# Nanobody design against the ubiquitin-like domain of DSK2

The target is the ubiquitin-like domain of *Saccharomyces cerevisiae* DSK2.

Target sequence: MSLNIHIKSGQDKWEVNVAPESTVLQFKEAINKANGIPVANQRLIYSGKILKDDQTVESYHIQDGHSVHLVKSQPK

Starting nanobody, numbered sequentially along the chain: EVQLLESGGGEVQPGGSLRLSCAASGFLSAFEALSWYRQAPGKQREWVSTILDYGSTVYAESVKGRFTISRDNAKNTLYLQMSSLRAEDTAVYYCAAQIDDGGYGGNRIYWGQGTLVTVKP

Predicted complex (target, then binder):
């Protein structure tokens, strides 16, 4: 089953579909395909939690149709 | 261990303003994220706003444009400036701090005890 996740960054919005078992890194790759923002520059926040690359999307309990905030960051 | 203590709650008229404070026992700059959550009677706790370690802020849609999260590292305090308050903003407000502890499974989150905000009908 695929989750439809709304990505918000400032006034910009995108929609991305990912499997719940996908890693956050895979989720960031899907976001890159949708909006061109490099994975290294993506910081994702859901319900006040920063999403970590090695965790799964489902581990954060992200619901279908919910929004994830994208904050652009410089690579470390 | 990190301790967080909220203050500044109280009663306010609709359309009014209130500033919440959260005093921390550790340096705020050491946390990846500092957040406010709220819980109305009979409802689940909901996220309100987050400020990141580089200063970027994000807000839940229900509060965007009315609430401002900020921090003062010299006073080691997180703030939530609330304006244009509505009855639906009545809740216990909690601050939370997220630190990357290097362990499996993600972040450690520390929670405050809460401060009550009541917007009179």
């Amino acid at each position: 089953m695929s989750l439809n996740i709304h990505i918000k960054s400032g006034q910009d919005k995108w929609e991305v579909n990912v499997a719940p078992e996908s890693t956050v890194l895979q989720f960031k790759e899907a976001i890159n395909k949708a909006n061109g923002i490099p994975v290294a520059n993506q910081r994702l926040i859901y319900s006040g939690k920063i999403l970590k690359d090695d965790q799964t999307v489902e581990s954060y309990h992200i619901q279908d149709g919910h929004s994830v905030h994208l904050v652009k960051s410089q690579p470390k | 261990e990190v301790q967080l203590l909220e203050s500044g709650g109280g009663e306010v008229q609709p359309g009014g303003s209130l500033r919440l404070s959260c005093a921390a026992s550790g340096f705020l700059s050491a946390f990846e994220a500092l957040s406010w959550y709220r819980q109305a009677p009979g409802k689940q706790r909901e996220w309100v706003s987050t400020i990141l370690d580089y200063g970027s802020t994000v807000y839940a849609e229900s509060v965007k444009g009315r609430f401002t999260i900020s921090r003062d590292n010299a006073k080691n305090t997180l703030y939530l400036q609330m304006s244009s308050l509505r009855a639906e903003d009545t809740a216990v407000y909690y601050c939370a701090a997220q630190i990357d502890d290097g362990g499996y499974g993600g972040n450690r989150i520390y929670w405050g005890q809460g401060t009550l905000v009541t917007v009179k009908p």

All structures and binding outcomes here are computed predictions rather than measurements.

## Candidate 1

V58->N replaces a CDR2 valine that rests against target H69. Carrying this swap, the nanobody is probably a far weaker binder than the starting design, which remains the running best. No reliable pose emerges, so the new contacts are unknown. A polar amide may be poorly suited to covering the histidine ring.

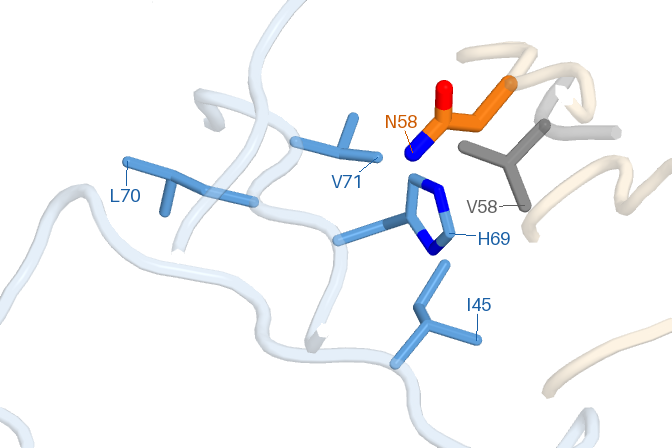
V58->N near target I45, H69, L70 and V71, with the old side chain gray, the new one orange and target residues blue. Throughout, dashed lines are the polar contacts of just the one model drawn; only those that persist from model to model count as bonds in the text.

## Candidate 2

Y54->S removes a CDR2 ring that only grazes target R43 and K76. With this swap, the design likely ranks above the running best as a binder, and takes its place. Serine stays marginally in touch with target R43, and binder L52 now packs against that arginine. Removing the bulky ring may let the loop settle closer.

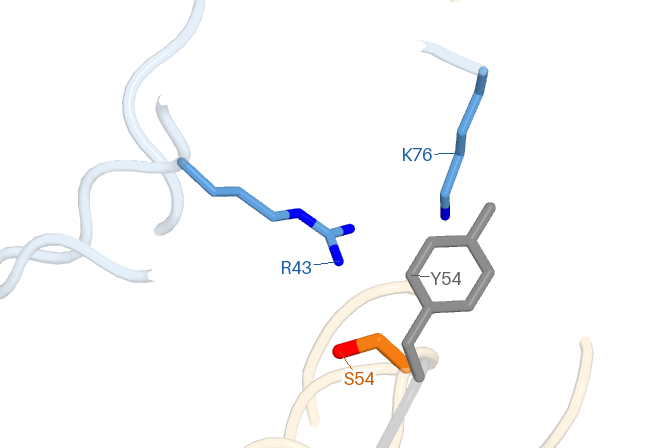
Y54->S beside target R43 and K76.

## Candidate 3

S54->D, D101->L and G106->P come together. Binder S54 brushes target R43; in CDR3, D101 has no steady partner and G106 brushes target Q55. The swaps leave the predicted hold on the target tighter, and all three are carried forward.

Binder D54 lightly touches target R43 and V71, L101 remains unengaged, and P106 still skims target Q55. Binder N107 gains packing against target Y60. An acid near arginine and a loop-stiffening proline could each help, but this comparison cannot divide the credit.

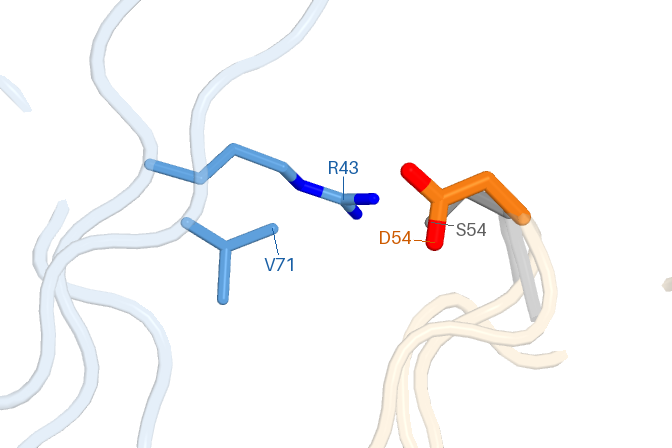
S54->D beside target R43 and V71.

## Candidate 4

L101->D restores the original aspartate where the binder's leucine makes no lasting contact. The swap is predicted to be neutral for binding, so leucine stays. D101 forms a salt bridge with target K52, against which binder N107 also packs. That lysine already pairs with binder E32 and D100, so another acid may add little.

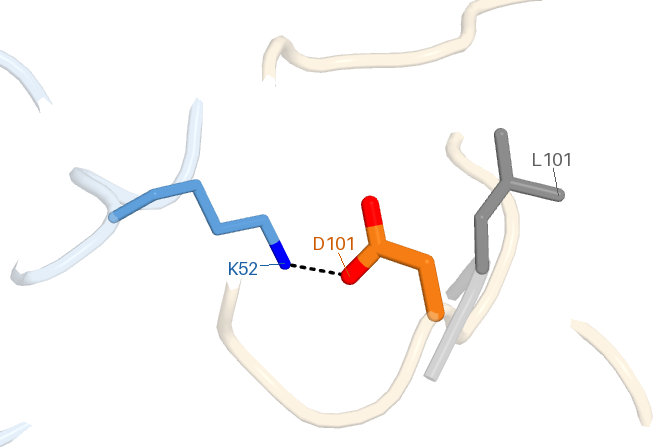
L101->D beside target K52.

## Candidate 5

S35->V, D53->N and S56->R alter CDR1 and CDR2. Binder S35 grazes target G48, D53 forms a salt bridge with target R43, and S56 lies against target V71. In this model, the swaps appear to leave the nanobody worse at binding the target, and they are dropped.

V35 packs against target G48, while R56 keeps the V71 contact and hydrogen-bonds to the target's K72 backbone. Binder D54 pairs with target R43, and binder V58 reaches target I45. However, N53 loses its salt bridge, as does binder E61 with target K8. These losses may outweigh the gains, though no single swap can be blamed.

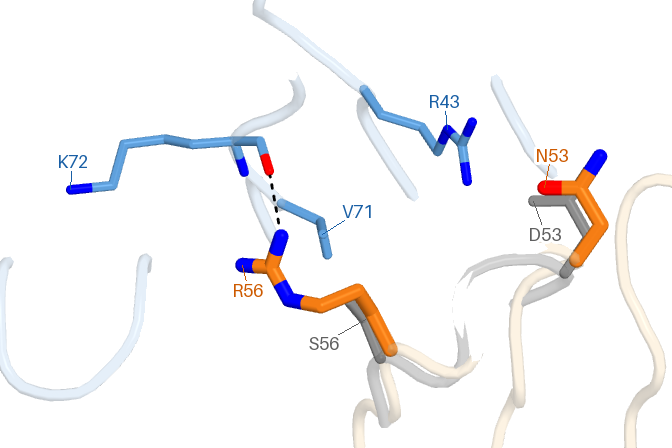
S56->R and D53->N with target R43, V71 and K72.

## Candidate 6

V58->L, P106->Q and N107->I are combined. Binder V58 meets target H69, P106 skims target Q55, and N107 hydrogen-bonds to the target's I50 backbone and to Y60, also packing against that ring. Carrying these swaps, the nanobody is probably a weaker binder than the running best.

L58 spreads across target I45, H69 and V71, but Q106 has no stable contact and I107 merely packs against target K52, as binder D100 now does. Binder Q98 loses packing with target I50, and binder G105 its backbone bond to target D54. Disruption of CDR3's hydrogen bonds is a plausible cause.

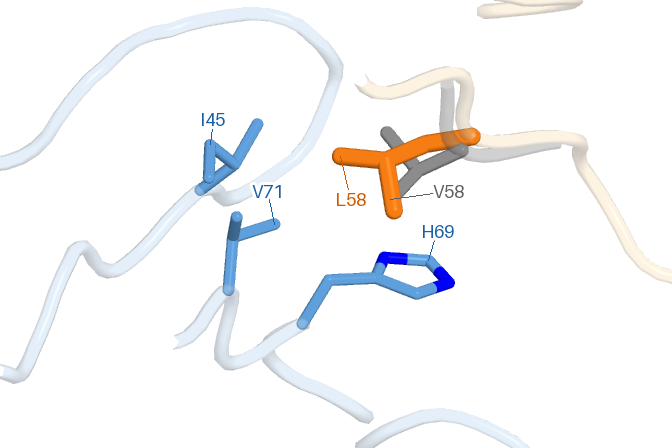
V58->L with target I45, H69 and V71.

## Candidate 7

Y59->D replaces a CDR2 tyrosine that scarcely reaches target H69. With this swap, the design likely ranks alongside the running best as a binder, and tyrosine is kept. Aspartate makes the same faint contact, suggesting that this side chain contributes little.

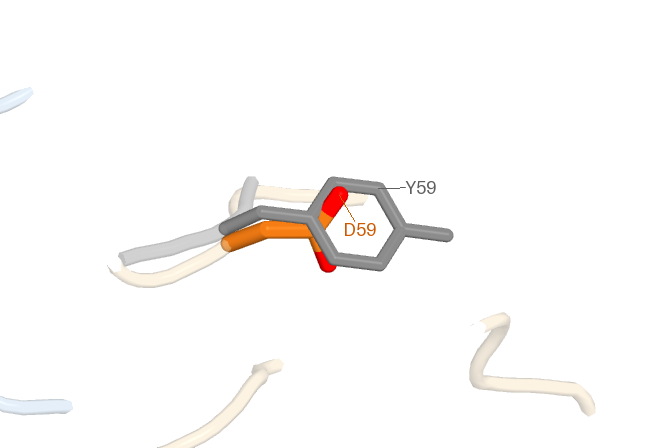
Y59->D, with no target residue close enough to draw.

## Candidate 8

P106->G returns glycine to the binder position that brushes target Q55. The swap leaves the modelled hold on the target looser than that of the running best. G106 has no steady contact, and the backbone of binder G105 loses its hydrogen bond to target D54. This isolated reversal supports a role for proline, probably in holding the loop in shape.

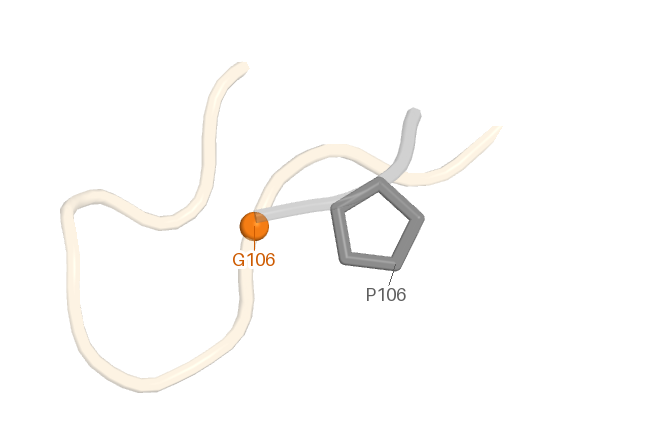
P106->G, with the old binder laid onto the new pose and no target residue close enough to draw.

## Candidate 9

G105->N changes the CDR3 glycine whose backbone bonds to target D54. The swap is predicted to be unfavorable for binding. Asparagine loses that bond and finds no steady replacement. Glycine can adopt backbone angles that other residues resist, and this loop may need them.

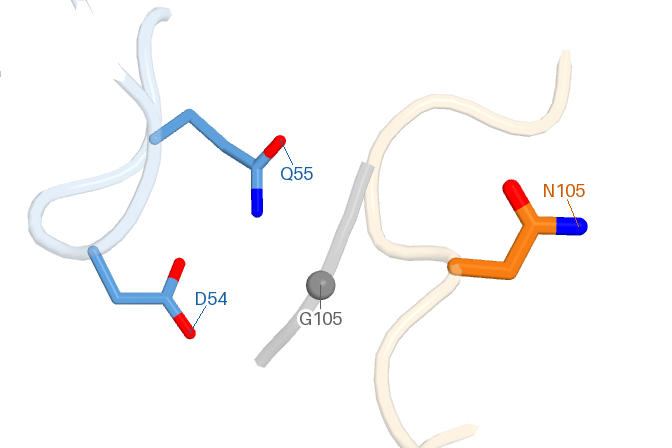
G105->N near target D54 and Q55.

## Candidate 10

D53->L removes a CDR2 acid paired with target R43. In this model, the swap appears to leave the nanobody worse at binding the target. Leucine makes no lasting contact. Together with the bridge lost to asparagine in candidate 5, this suggests that the position needs its negative charge.

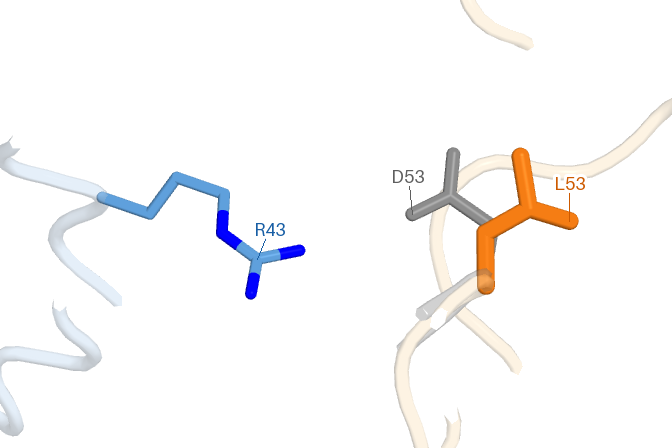
D53->L near target R43.

## Candidate 11

E32->W replaces a CDR1 glutamate that forms salt bridges with target R43 and K52 and lies against target I50. Carrying this swap, the nanobody is probably a much weaker binder than the running best.

Tryptophan packs against target I50 and K52, but both bridges vanish. Binder G105 and N107 also give up contacts with target D54 and Y60, respectively, for contacts with K52. Nonpolar bulk apparently cannot replace an acid set between two positive charges.

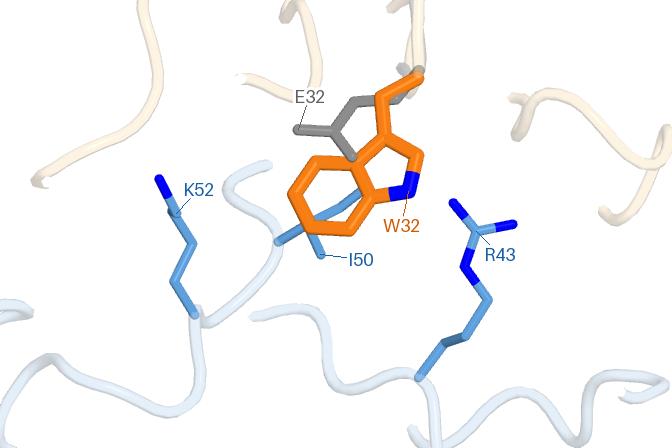
E32->W among target R43, I50 and K52.

## Candidate 12

Y104->G strips the side chain from a CDR3 residue that only grazes target D54. With this swap, the design likely ranks above the running best as a binder, and it is carried forward.

G104 itself just skims target K52, D54 and Q55. Binder Q98 gains a hydrogen bond to the target's G48 backbone, while binder N107 leaves target I50 and Y60 to bond with and pack against K52. The benefit seems indirect, arising from a repositioned loop.

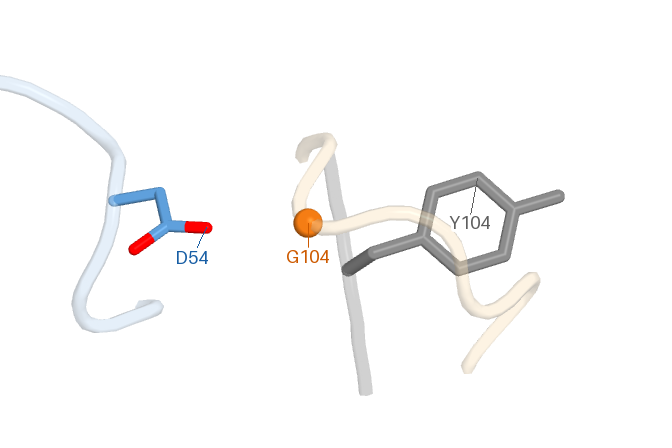
Y104->G near target D54.

## Candidate 13

D100->Y, G105->D and P106->A all fall in CDR3. Binder D100 forms a salt bridge with target K52, G105 brushes target K52 and Q55, and P106 now rests against Q55. The swaps leave the predicted hold on the target far looser.

Y100 trades the bridge for packing against target K52 and a hydrogen bond to target D54. D105 only grazes target Q55, A106 disengages, and binder N107 loses its bond to K52. Lost charge pairing and altered loop shape may both contribute, but their effects cannot be separated.

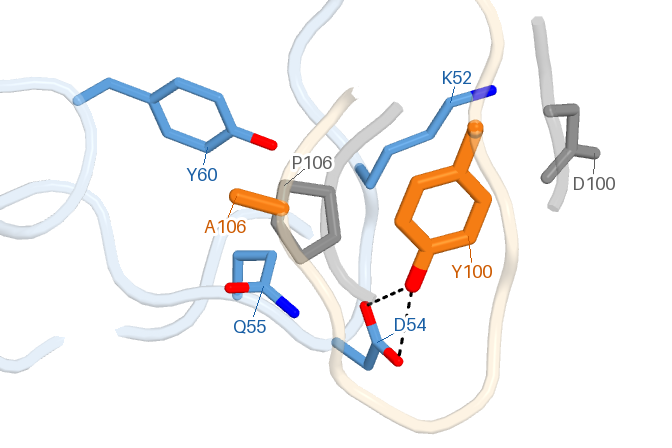
D100->Y and P106->A with target K52, D54, Q55 and Y60.

## Candidate 14

G104->A adds a methyl group where the binder lightly touches target K52, D54 and Q55. The swap is computed to be unfavorable for binding.

Alanine grazes only target D54. Binder N107 trades its bond to target K52 for its earlier contacts with I50 and Y60, binder Q98 loses its bond to target G48, and binder E32 its bridge to target R43. Alanine seems to undo much of the rearrangement seen with glycine.

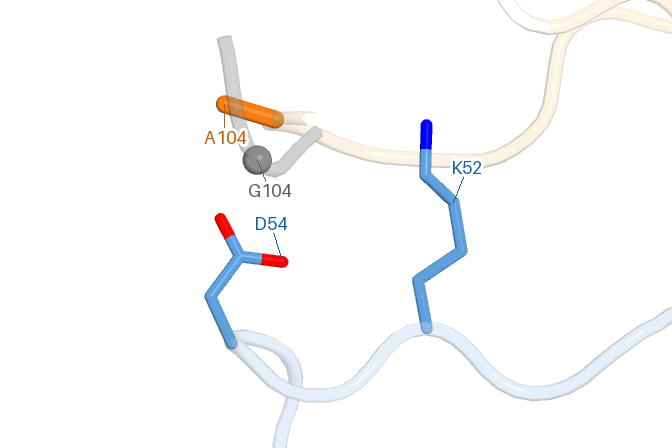
G104->A near target K52 and D54.

## Candidate 15

Q98->Y replaces a CDR3 glutamine that hydrogen-bonds to the target backbone at G48 and I50. In this model, the swap appears to leave the nanobody far worse at binding the target. Tyrosine keeps only the G48 bond. Binder N107 loses its bond to target K52, and binder I109 its packing against target K49. The rigid ring probably cannot match the amide's bonding geometry and may displace its neighbors.

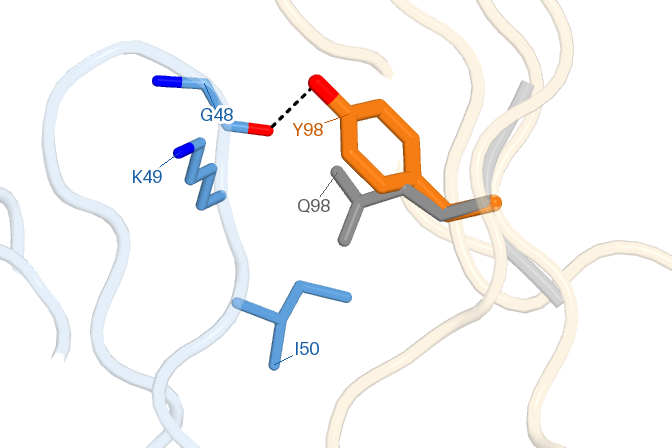
Q98->Y beside target G48, K49 and I50.

## Candidate 16

G104->S revisits the binder glycine that skims target K52, D54 and Q55. Carrying serine, the nanobody probably binds no differently from the running best, which keeps glycine. S104 grazes only target D54, and contacts elsewhere persist. Size alone cannot explain why serine is tolerated when alanine is not; its polarity may matter, but its own contacts do not show how.

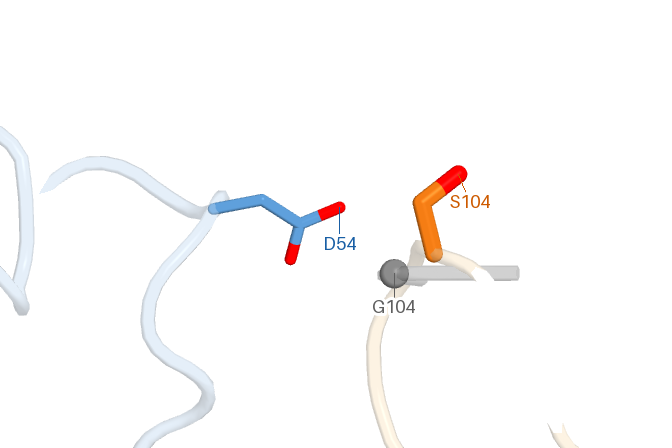
G104->S near target D54.

## Candidate 17

D100->E lengthens the CDR3 acid paired with target K52. With this swap, the design likely ranks level with the running best as a binder, and aspartate stays. Glutamate preserves the salt bridge and adds packing against the lysine, while binder N107 loses its hydrogen bond there. Charge seems to matter more than exact length.

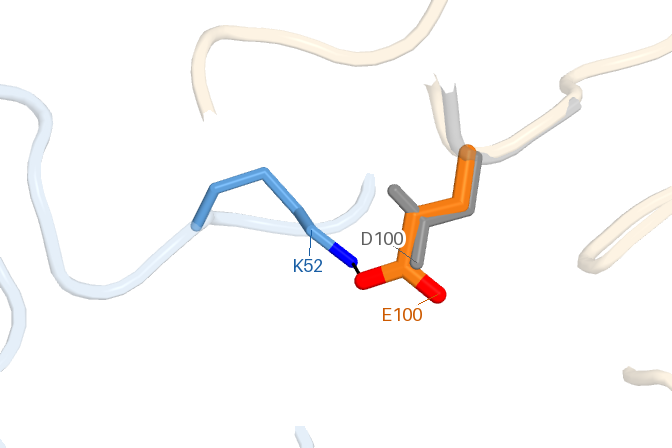
D100->E beside target K52.

## Candidate 18

Y59->R changes the binder tyrosine at the fringe of target H69. The swap leaves the expected hold on the target about as it was, and is not adopted. R59 hydrogen-bonds to target H69 through its own backbone. Aromatic, acidic and basic residues all fare alike here, which suggests that the side chain is largely uninvolved.

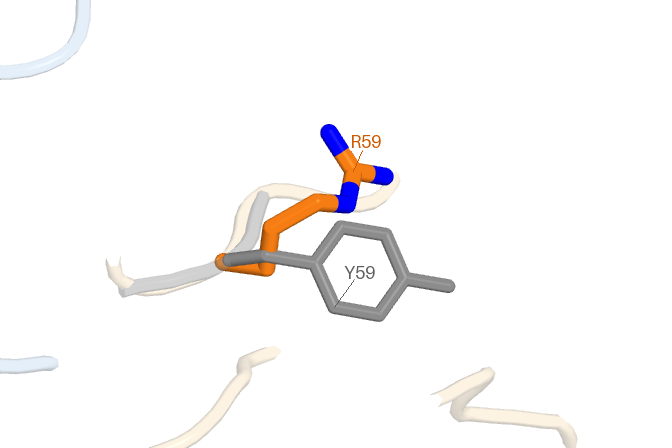
Y59->R, with no target residue close enough to draw.

## The final design and what the target favors

The overall best is candidate 12, which is predicted to bind far better than the starting nanobody. It carries Y54->D, D101->L, Y104->G and G106->P.

Final sequence: EVQLLESGGGEVQPGGSLRLSCAASGFLSAFEALSWYRQAPGKQREWVSTILDDGSTVYAESVKGRFTISRDNAKNTLYLQMSSLRAEDTAVYYCAAQIDLGGGGPNRIYWGQGTLVTVKP

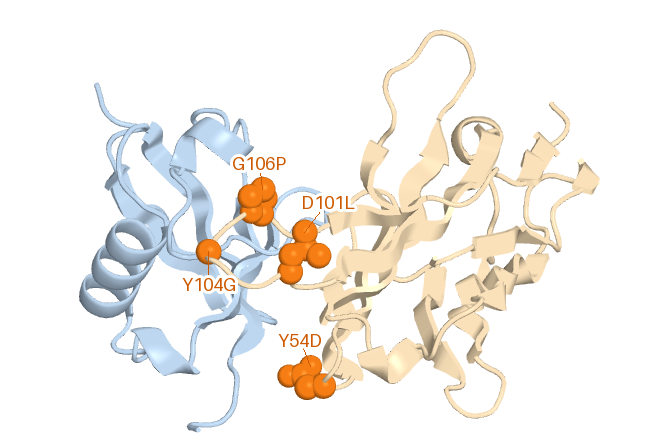
The final complex, with the target pale blue, the binder pale orange and side chains that differ from the start as orange spheres.

The predictions favor acids facing target R43 and K52. Binder E32 bridges both, D53 and D54 pair with R43 in the final model, and either aspartate or glutamate at 100 serves K52. A further acid at 101 brings no evident gain.

Beside these charges, the models favor nonpolar cover for target I45, I50, H69 and V71, supplied by binder A33, W47, L52 and V58, and a glutamine at 98 to bond with the target backbone. Binder Y37, E61 and I109 meet target S47, K8 and K49, respectively. Of these binder positions, only 58 and 98 are tested by swaps.

In CDR3, the predictions favor glycine or serine at 104, glycine at 105 and proline at 106, probably for loop shape, with N107 bonding to target K52. Binder positions 59 and 101 tolerate the alternatives tried. The predictions weigh against removing the acids at 32, 53 or 100, placing asparagine at 58 or alanine at 104, and having a bulky tyrosine at 54, 98 or 104.